# Reshaping a nanobody against a Holdemania sugar transporter subunit

The starting design is a 117-residue nanobody that sits on a mostly helical surface of its target, the PTS N-acetylglucosamine transporter subunit IIBC from Holdemania. All structures and binding effects here are predicted by computation, not measured in a laboratory.

Target sequence, possibly a single domain: MRKFLIATHGTLASGIQNALRIITGEIDRVMVIDAFAGPENPVNQIQIYFDQLNDQDEVIILTDLPGGSVNQMLIRYVKRPQTHLVSGVNLSLVLALILDPGEMDTCSLIRQAIPEARQQMLYINEKVEQMSAELNAFF

Starting nanobody: QVQLQESGGGLVEAGGSLRLSCLGSGLTRRLSRRGWFRQAPGKEREFVASIDLGGGTPNYADSVKGRFTISRDNAKNTVYLQMSSLKPEDTAVYYCAGGLYSFRLVWGQGTQVTVSS

Structure prediction before any mutation:
Amino acid sequence: MRKFLIATHGTLASGIQNALRIITGEIDRVMVIDAFAGPENPVNQIQIYFDQLNDQDEVIILTDLPGGSVNQMLIRYVKRPQTHLVSGVNLSLVLALILDPGEMDTCSLIRQAIPEARQQMLYINEKVEQMSAELNAFF
Amino acid sequence: QVQLQESGGGLVEAGGSLRLSCLGSGLTRRLSRRGWFRQAPGKEREFVASIDLGGGTPNYADSVKGRFTISRDNAKNTVYLQMSSLKPEDTAVYYCAGGLYSFRLVWGQGTQVTVSS
């Protein structure tokens, strides 16, 4: 089963999960770790998550900062089969990954989703001026 | 992939009514809005109507306000365009469109509407 672990400094992970629930209604495959938001050790939370996985489970790990401690705690898990680590999480990236119907292999999906998510970081003031009148009217 | 298929086009007399349907299939949860464009012969494609799938207010082109109504049936994954008081200038190929959260559009193949005088 393709599962998602979102792990971030503070409650960013829970915030993304809440937005996903509102937009899609589907969060069954999404687990979150709000690192340093409470007394629990993030290393232990990560260990518990991976200990509870089935051997057949595929995991996409989504972290905030690539040079940050949360990402560093998770790097060792890329050695696990069918485990993928992606930093720089945002809502657009998670939507692109979770809404895939399972027709693509995961590596190909990730390679497609990252540039798609990056392209959605727009300065809307400029985008609106550059868009056709019909596109502006539609949206 | 998102796929959109129009139906319901045809020939209708001026003053008449027609309802277009747009069936969605595939990854339609990637769509934030659905709507309609049209293209008359020799003219550029123009916006007709759109509707938010999350509960927002429909948008209409000025030329169709009060005559056309867009609606949706989420259970059937279908969006409708009810056209009333049709005029010869409404003659066009009508395209269903889906708006992705990324500000990109996906298109159906179009259905011909012809309004005779």

Numbering is sequential along each chain and follows no antibody scheme. Binder R33, F37, F47, S50, A97 and L105 surround target F138, while binder F103 lies against target I124, K127, M131 and F139. In the binder's CDR1 loop, R29 forms a hydrogen bond to the backbone of target T24 and a salt bridge with target E26.

## Variant 1

Is binding preserved, improved, or reduced following R to K at position 30, F to M at position 103 and R to K at position 104?

Prediction: Improved. In CDR3, the flexible M103 keeps hydrophobic contact with target M131 and F139 but gives up I124 and K127. Binder K30 still meets target L99, K104 stays peripheral, and binder Y101 gains contact with target I23. No single mutation can take the credit, and all three enter the running best.

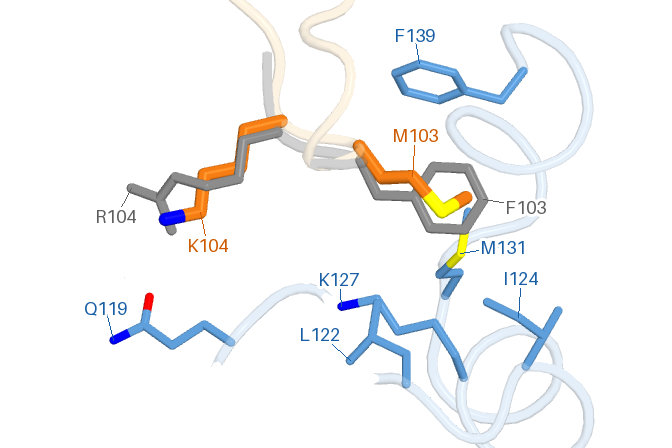
F to M at position 103 and R to K at position 104 near target M131 and F139, with old side chains gray, new ones orange and target residues blue. These views use one predicted model apiece and draw its polar contacts as dashes; some don't hold up in repeat predictions, and the text doesn't count them.

## Variant 2

Is R to T at position 34, with Y to W at position 101, an upgrade?

Prediction: No, more of a sidegrade. Binder position 34 still only grazes target F138, and either aromatic ring at 101 rests against target I23, suggesting that the larger ring adds little. Neither mutation is kept.

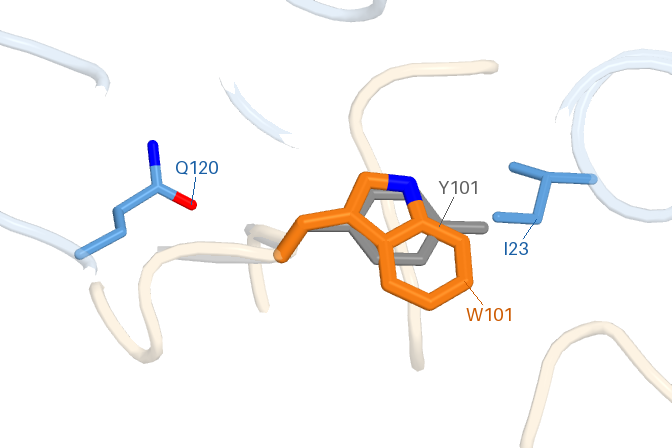
Y to W at position 101 near target I23 and Q120.

## Variant 3

True or false: L to N at position 100 and S to F at position 102 would cost the nanobody some binding.

Prediction: False; binding is retained. Binder position 100 remains at the fringe of target F139. Where serine met target Q120, binder F102 also reaches target S92, A96 and E116, yet this wider footprint brings no clear computed gain. The running best stands.

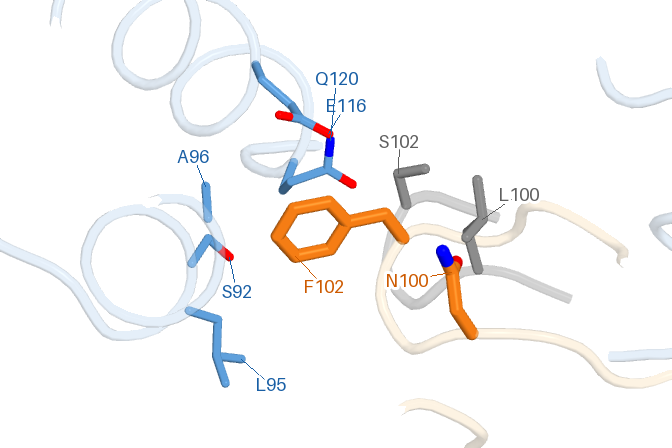
S to F at position 102 and L to N at position 100 near target S92, A96, E116 and Q120.

## Variant 4

Which better describes the variant with R to M at position 34 and G to I at position 54: a stronger binder than the running best, or a weaker one?

Prediction: A far stronger binder. In CDR2, I54 brushes target I22 and I23, where glycine had no steady contact, while binder position 34 stays marginal. Binder F47 gains a backbone hydrogen bond to target E134, and binder R29 loses its salt bridge. Extra hydrophobic surface near the target isoleucines may help, but such light contacts hardly explain so large a gain. Both mutations are carried forward.

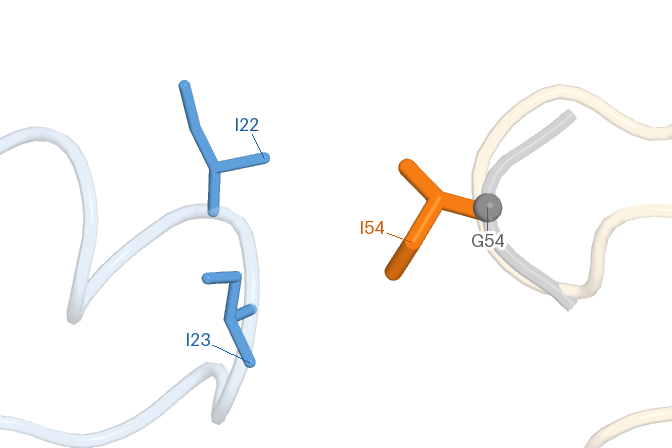
G to I at position 54 near target I22 and I23.

## Variant 5

Would G to H at position 99, S to Y at position 102 and L to F at position 105 let the variant outcompete the running best?

Prediction: No, plausibly it would lose by a wide margin. Binder H99 presses closer to target F139, Y102 loosens from target Q120, and F105 keeps leucine's partners. Despite new contacts with target L122 and L135, binder F47 loses target E134 and binder M103 loses target F139. The added CDR3 bulk may shift how the nanobody sits. None is kept.

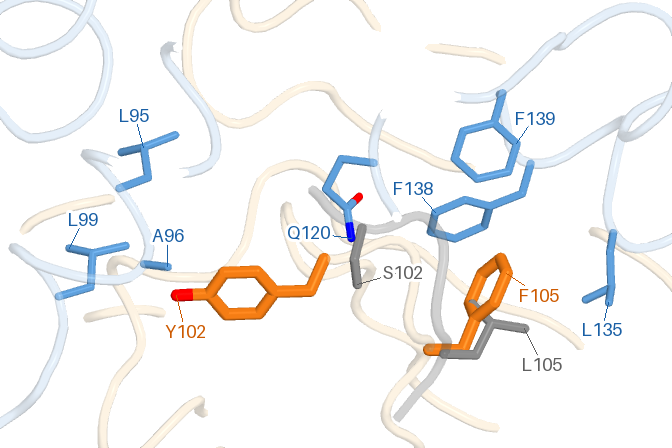
L to F at position 105 and S to Y at position 102 near target Q120, L135, F138 and F139.

## Variant 6

Is the variant with R to S at position 33, A to K at position 97 and S to I at position 102 worse at binding than the running best?

Prediction: Yes, far worse. It has no reliable modelled placement and is dropped. Binder R33 had held target F138 and F139, A97 lay against target F138, and S102 met target Q120. Removing arginine's reach while putting a long, charged lysine beside an aromatic ring could disrupt this site.

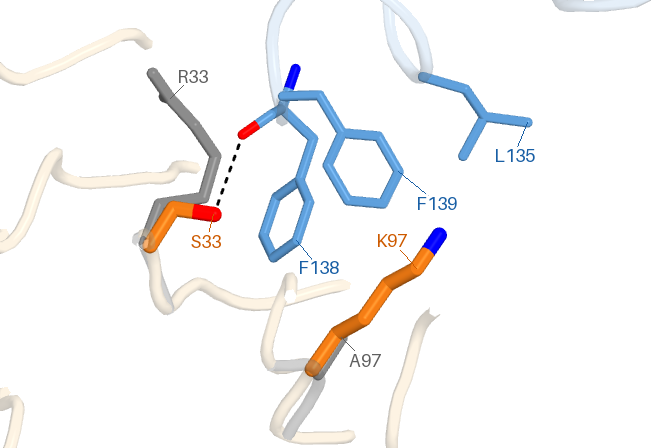
R to S at position 33 and A to K at position 97 with target L135, F138 and F139.

## Variant 7

Is binding preserved, improved, or reduced following R to K at position 29 and L to M at position 105?

Prediction: Improved. Binder K29 keeps the hydrogen bond to the backbone of target T24 and now leans on that residue instead of target L99. Binder M105 retains target L135, F138 and F139, and its unbranched chain may fit among them more easily. Both mutations join the running best, their shares of the gain unresolved.

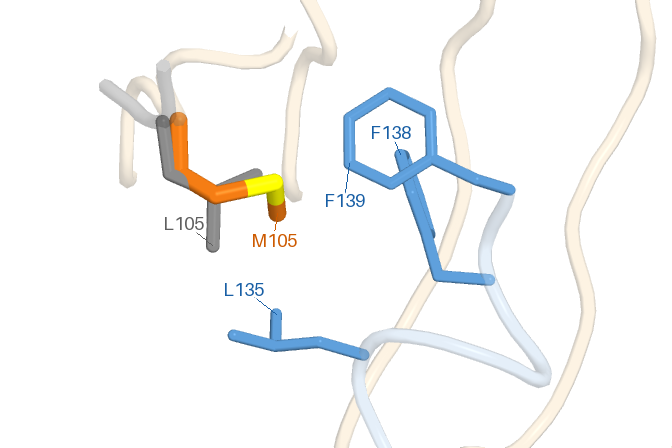
L to M at position 105 near target L135, F138 and F139.

## Variant 8

Is L to Y at position 27, with R to T at position 33, an upgrade?

Prediction: No, a large downgrade. Binder Y27 trades a faint touch on target L99 for contact with P101. Binder T33 keeps target F138 but loses F139, probably being too short to span both rings as arginine did. The pair is discarded.

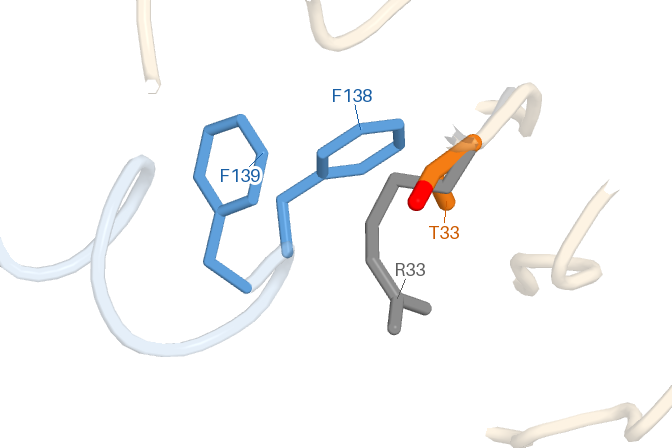
R to T at position 33 near target F138 and F139.

## Variant 9

True or false: S to L at position 50 and M to L at position 105 would sacrifice some binding.

Prediction: False; binding holds about level. Binder L50 still touches target F138 but lacks the hydroxyl to bond with its backbone, and binder F47 and N59 also lose hydrogen bonds. In possible compensation, target E134 gains contact with binder L105 and a salt bridge with binder R45, while binder I54 settles against target I22 and I23. The running best is unchanged.

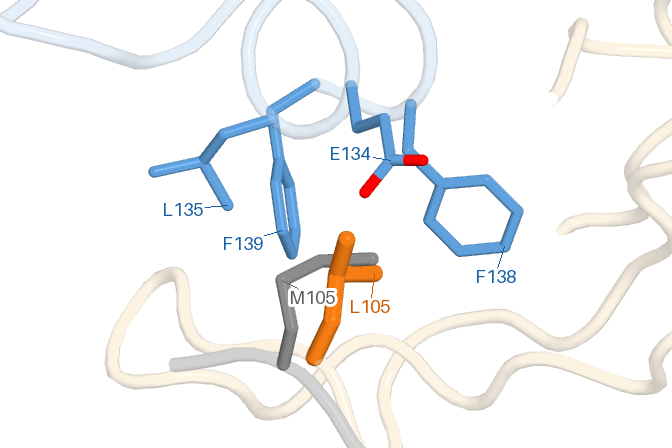
M to L at position 105 near target E134, L135, F138 and F139.

## Variant 10

Do L to T at position 27, S to R at position 50 and S to G at position 102 make a stronger binder than the running best, or a weaker one?

Prediction: A weaker one. Binder T27 reaches target P101, and R50 preserves serine's interactions with target F138. Binder G102 only skims target Q120 and L122, and glycine may also loosen CDR3, though the cause is uncertain. None is retained.

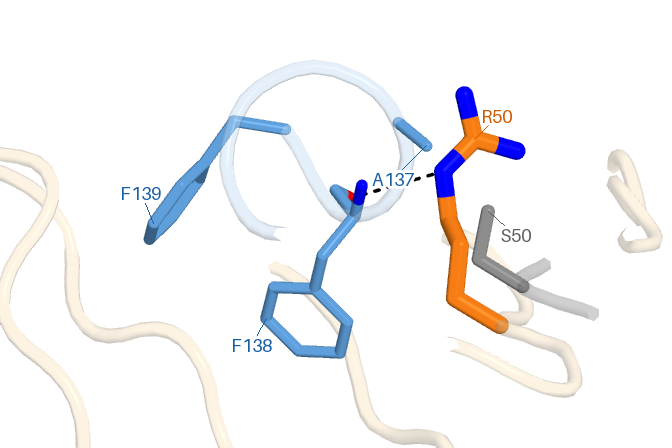
S to R at position 50 near target A137, F138 and F139.

## Variant 11

Would the variant with S to N at position 102 and M to F at position 103 outcompete the running best?

Prediction: No, plausibly it would lose. Binder N102 keeps target Q120, and the ring of F103 adds target L122, I124 and K127 to methionine's partners. These contacts do not explain the decline. Binder S102 and M103 stay.

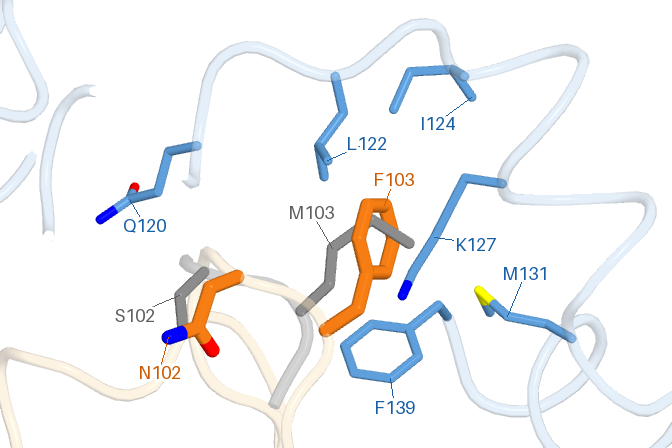
M to F at position 103 and S to N at position 102 near target Q120, I124, M131 and F139.

## Variant 12

Does the variant with A to L at position 97 and Y to L at position 101 bind worse than the running best?

Prediction: Yes, much worse. The leucines keep contact with target F138 and I23, respectively. Although binder F37 and I54 gain contacts, binder M105 loses target F138 and binder K29 releases target T24. Bulk at 97 may push the interface out of register. Both mutations are dropped.

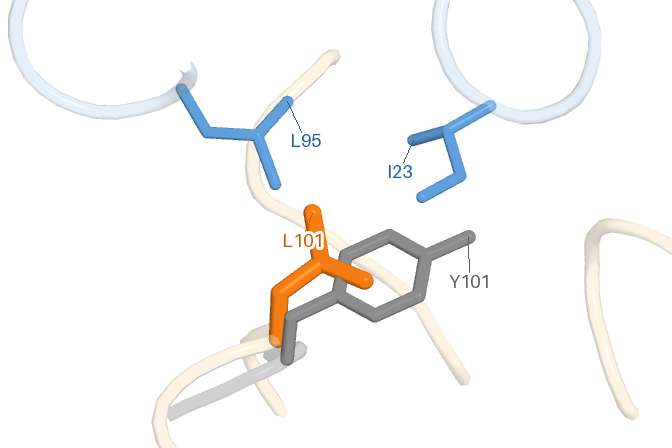
Y to L at position 101 near target I23 and L95.

## Variant 13

Is binding preserved, improved, or reduced following K to I at position 29, G to S at position 35 and G to Q at position 98?

Prediction: Greatly reduced. No dependable bound arrangement emerges. Isoleucine's side chain cannot hydrogen-bond to target T24, and both binder glycines bordered target F138, where there may be little room to spare. The running best remains.

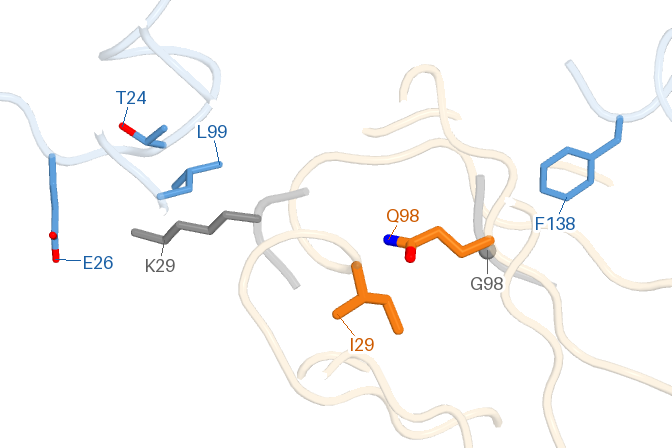
K to I at position 29 and G to Q at position 98, overlaid on the earlier design's pose, with target T24, E26, L99 and F138.

## Variant 14

Is K to R at position 30, with G to N at position 35, an upgrade?

Prediction: No, a steep downgrade. The variant cannot be placed with confidence and is set aside. Binder R30 already met target L99 in the starting design, so suspicion falls on N35 crowding target F138.

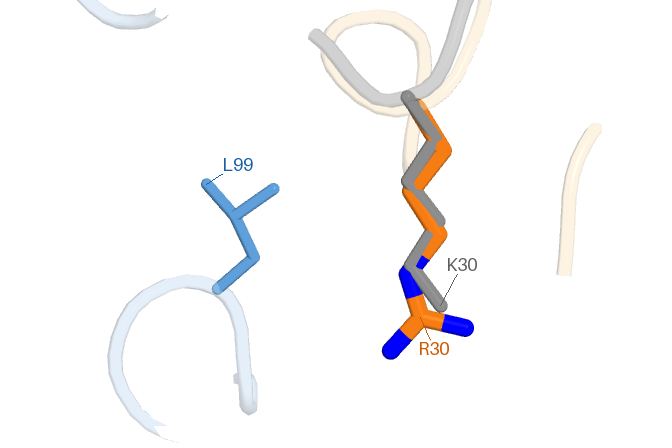
K to R at position 30 with target L99.

## Variant 15

True or false: R to W at position 33 and G to M at position 35 would cost some binding.

Prediction: True, much binding is lost. How this variant would sit is unclear. A rigid ring replaces the flexible arginine that lay across target F138 and F139, and methionine may fill space that target F138 needs. Neither is kept.

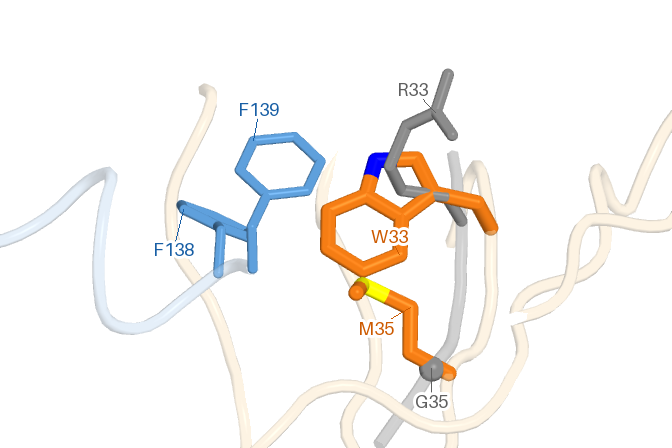
R to W at position 33 and G to M at position 35 with target F138 and F139.

## Variant 16

Do A to T at position 97 and Y to L at position 101 give a stronger binder than the running best, or a weaker one?

Prediction: A far weaker one. Binder T97 still meets target F138, but L101 now only grazes target I23. A polar, branched residue beside target F138, the missing tyrosine ring, or both could be responsible. The variant is discarded.

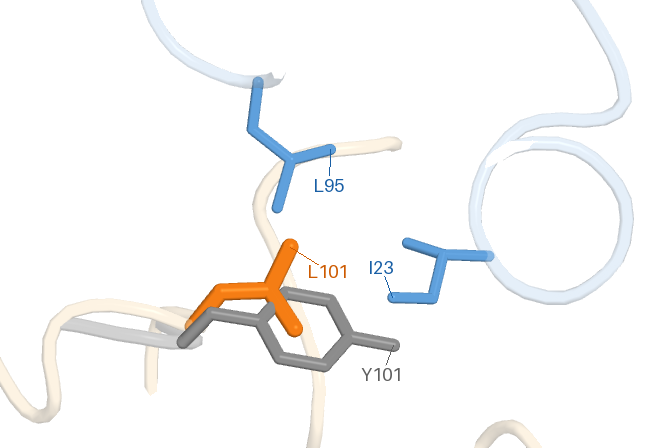
Y to L at position 101 with target I23 and L95.

## Variant 17

Would T to S at position 57, S to N at position 102 and M to F at position 103 let the variant outcompete the running best?

Prediction: No, plausibly it would lose. Binder N102 and F103 repeat their contacts from variant 11, and binder F47 loses its hydrogen bond to target E134. Neither residue at 57 steadily touches the target, so the repeated decline points to the CDR3 pair. None is carried forward.

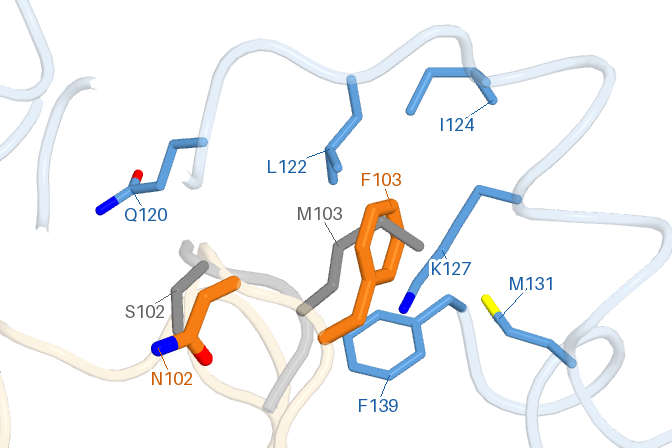
M to F at position 103 and S to N at position 102 near target Q120, L122, K127 and F139.

## What this target wants

The overall best is variant 7, which includes the mutations of variants 1 and 4. Its interface is confidently modelled, and it is predicted to bind far better than the starting design.

Final sequence: QVQLQESGGGLVEAGGSLRLSCLGSGLTKKLSRMGWFRQAPGKEREFVASIDLIGGTPNYADSVKGRFTISRDNAKNTVYLQMSSLKPEDTAVYYCAGGLYSMKMVWGQGTQVTVSS

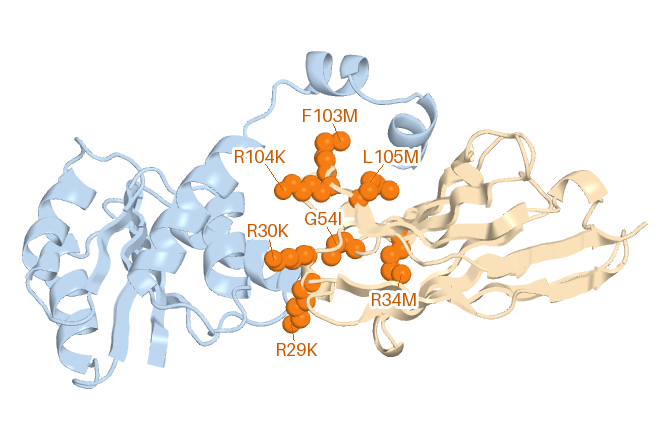
The final complex, with the target pale blue, the binder pale orange and side chains that differ from the start as orange spheres.

The predictions favor a close-fitting pocket around target F138 and F139. On the binder, that means aromatic F37 and F47, a long R33, small G35 and A97, and flexible hydrophobic residues at 103 and 105, both methionine in the best design. Binder K29, S50 and N59 add hydrogen bonds to the target backbone, and an aromatic residue at 101 covers target I23. Binder M34 and I54 are favored as a pair, despite their slight contacts.

The predictions argue against enlarging binder positions 35 or 97, replacing R33, adding several bulky CDR3 residues at once, or pairing N102 with F103, although each warning rests on combined mutations. A wider footprint alone does not ensure stronger predicted binding.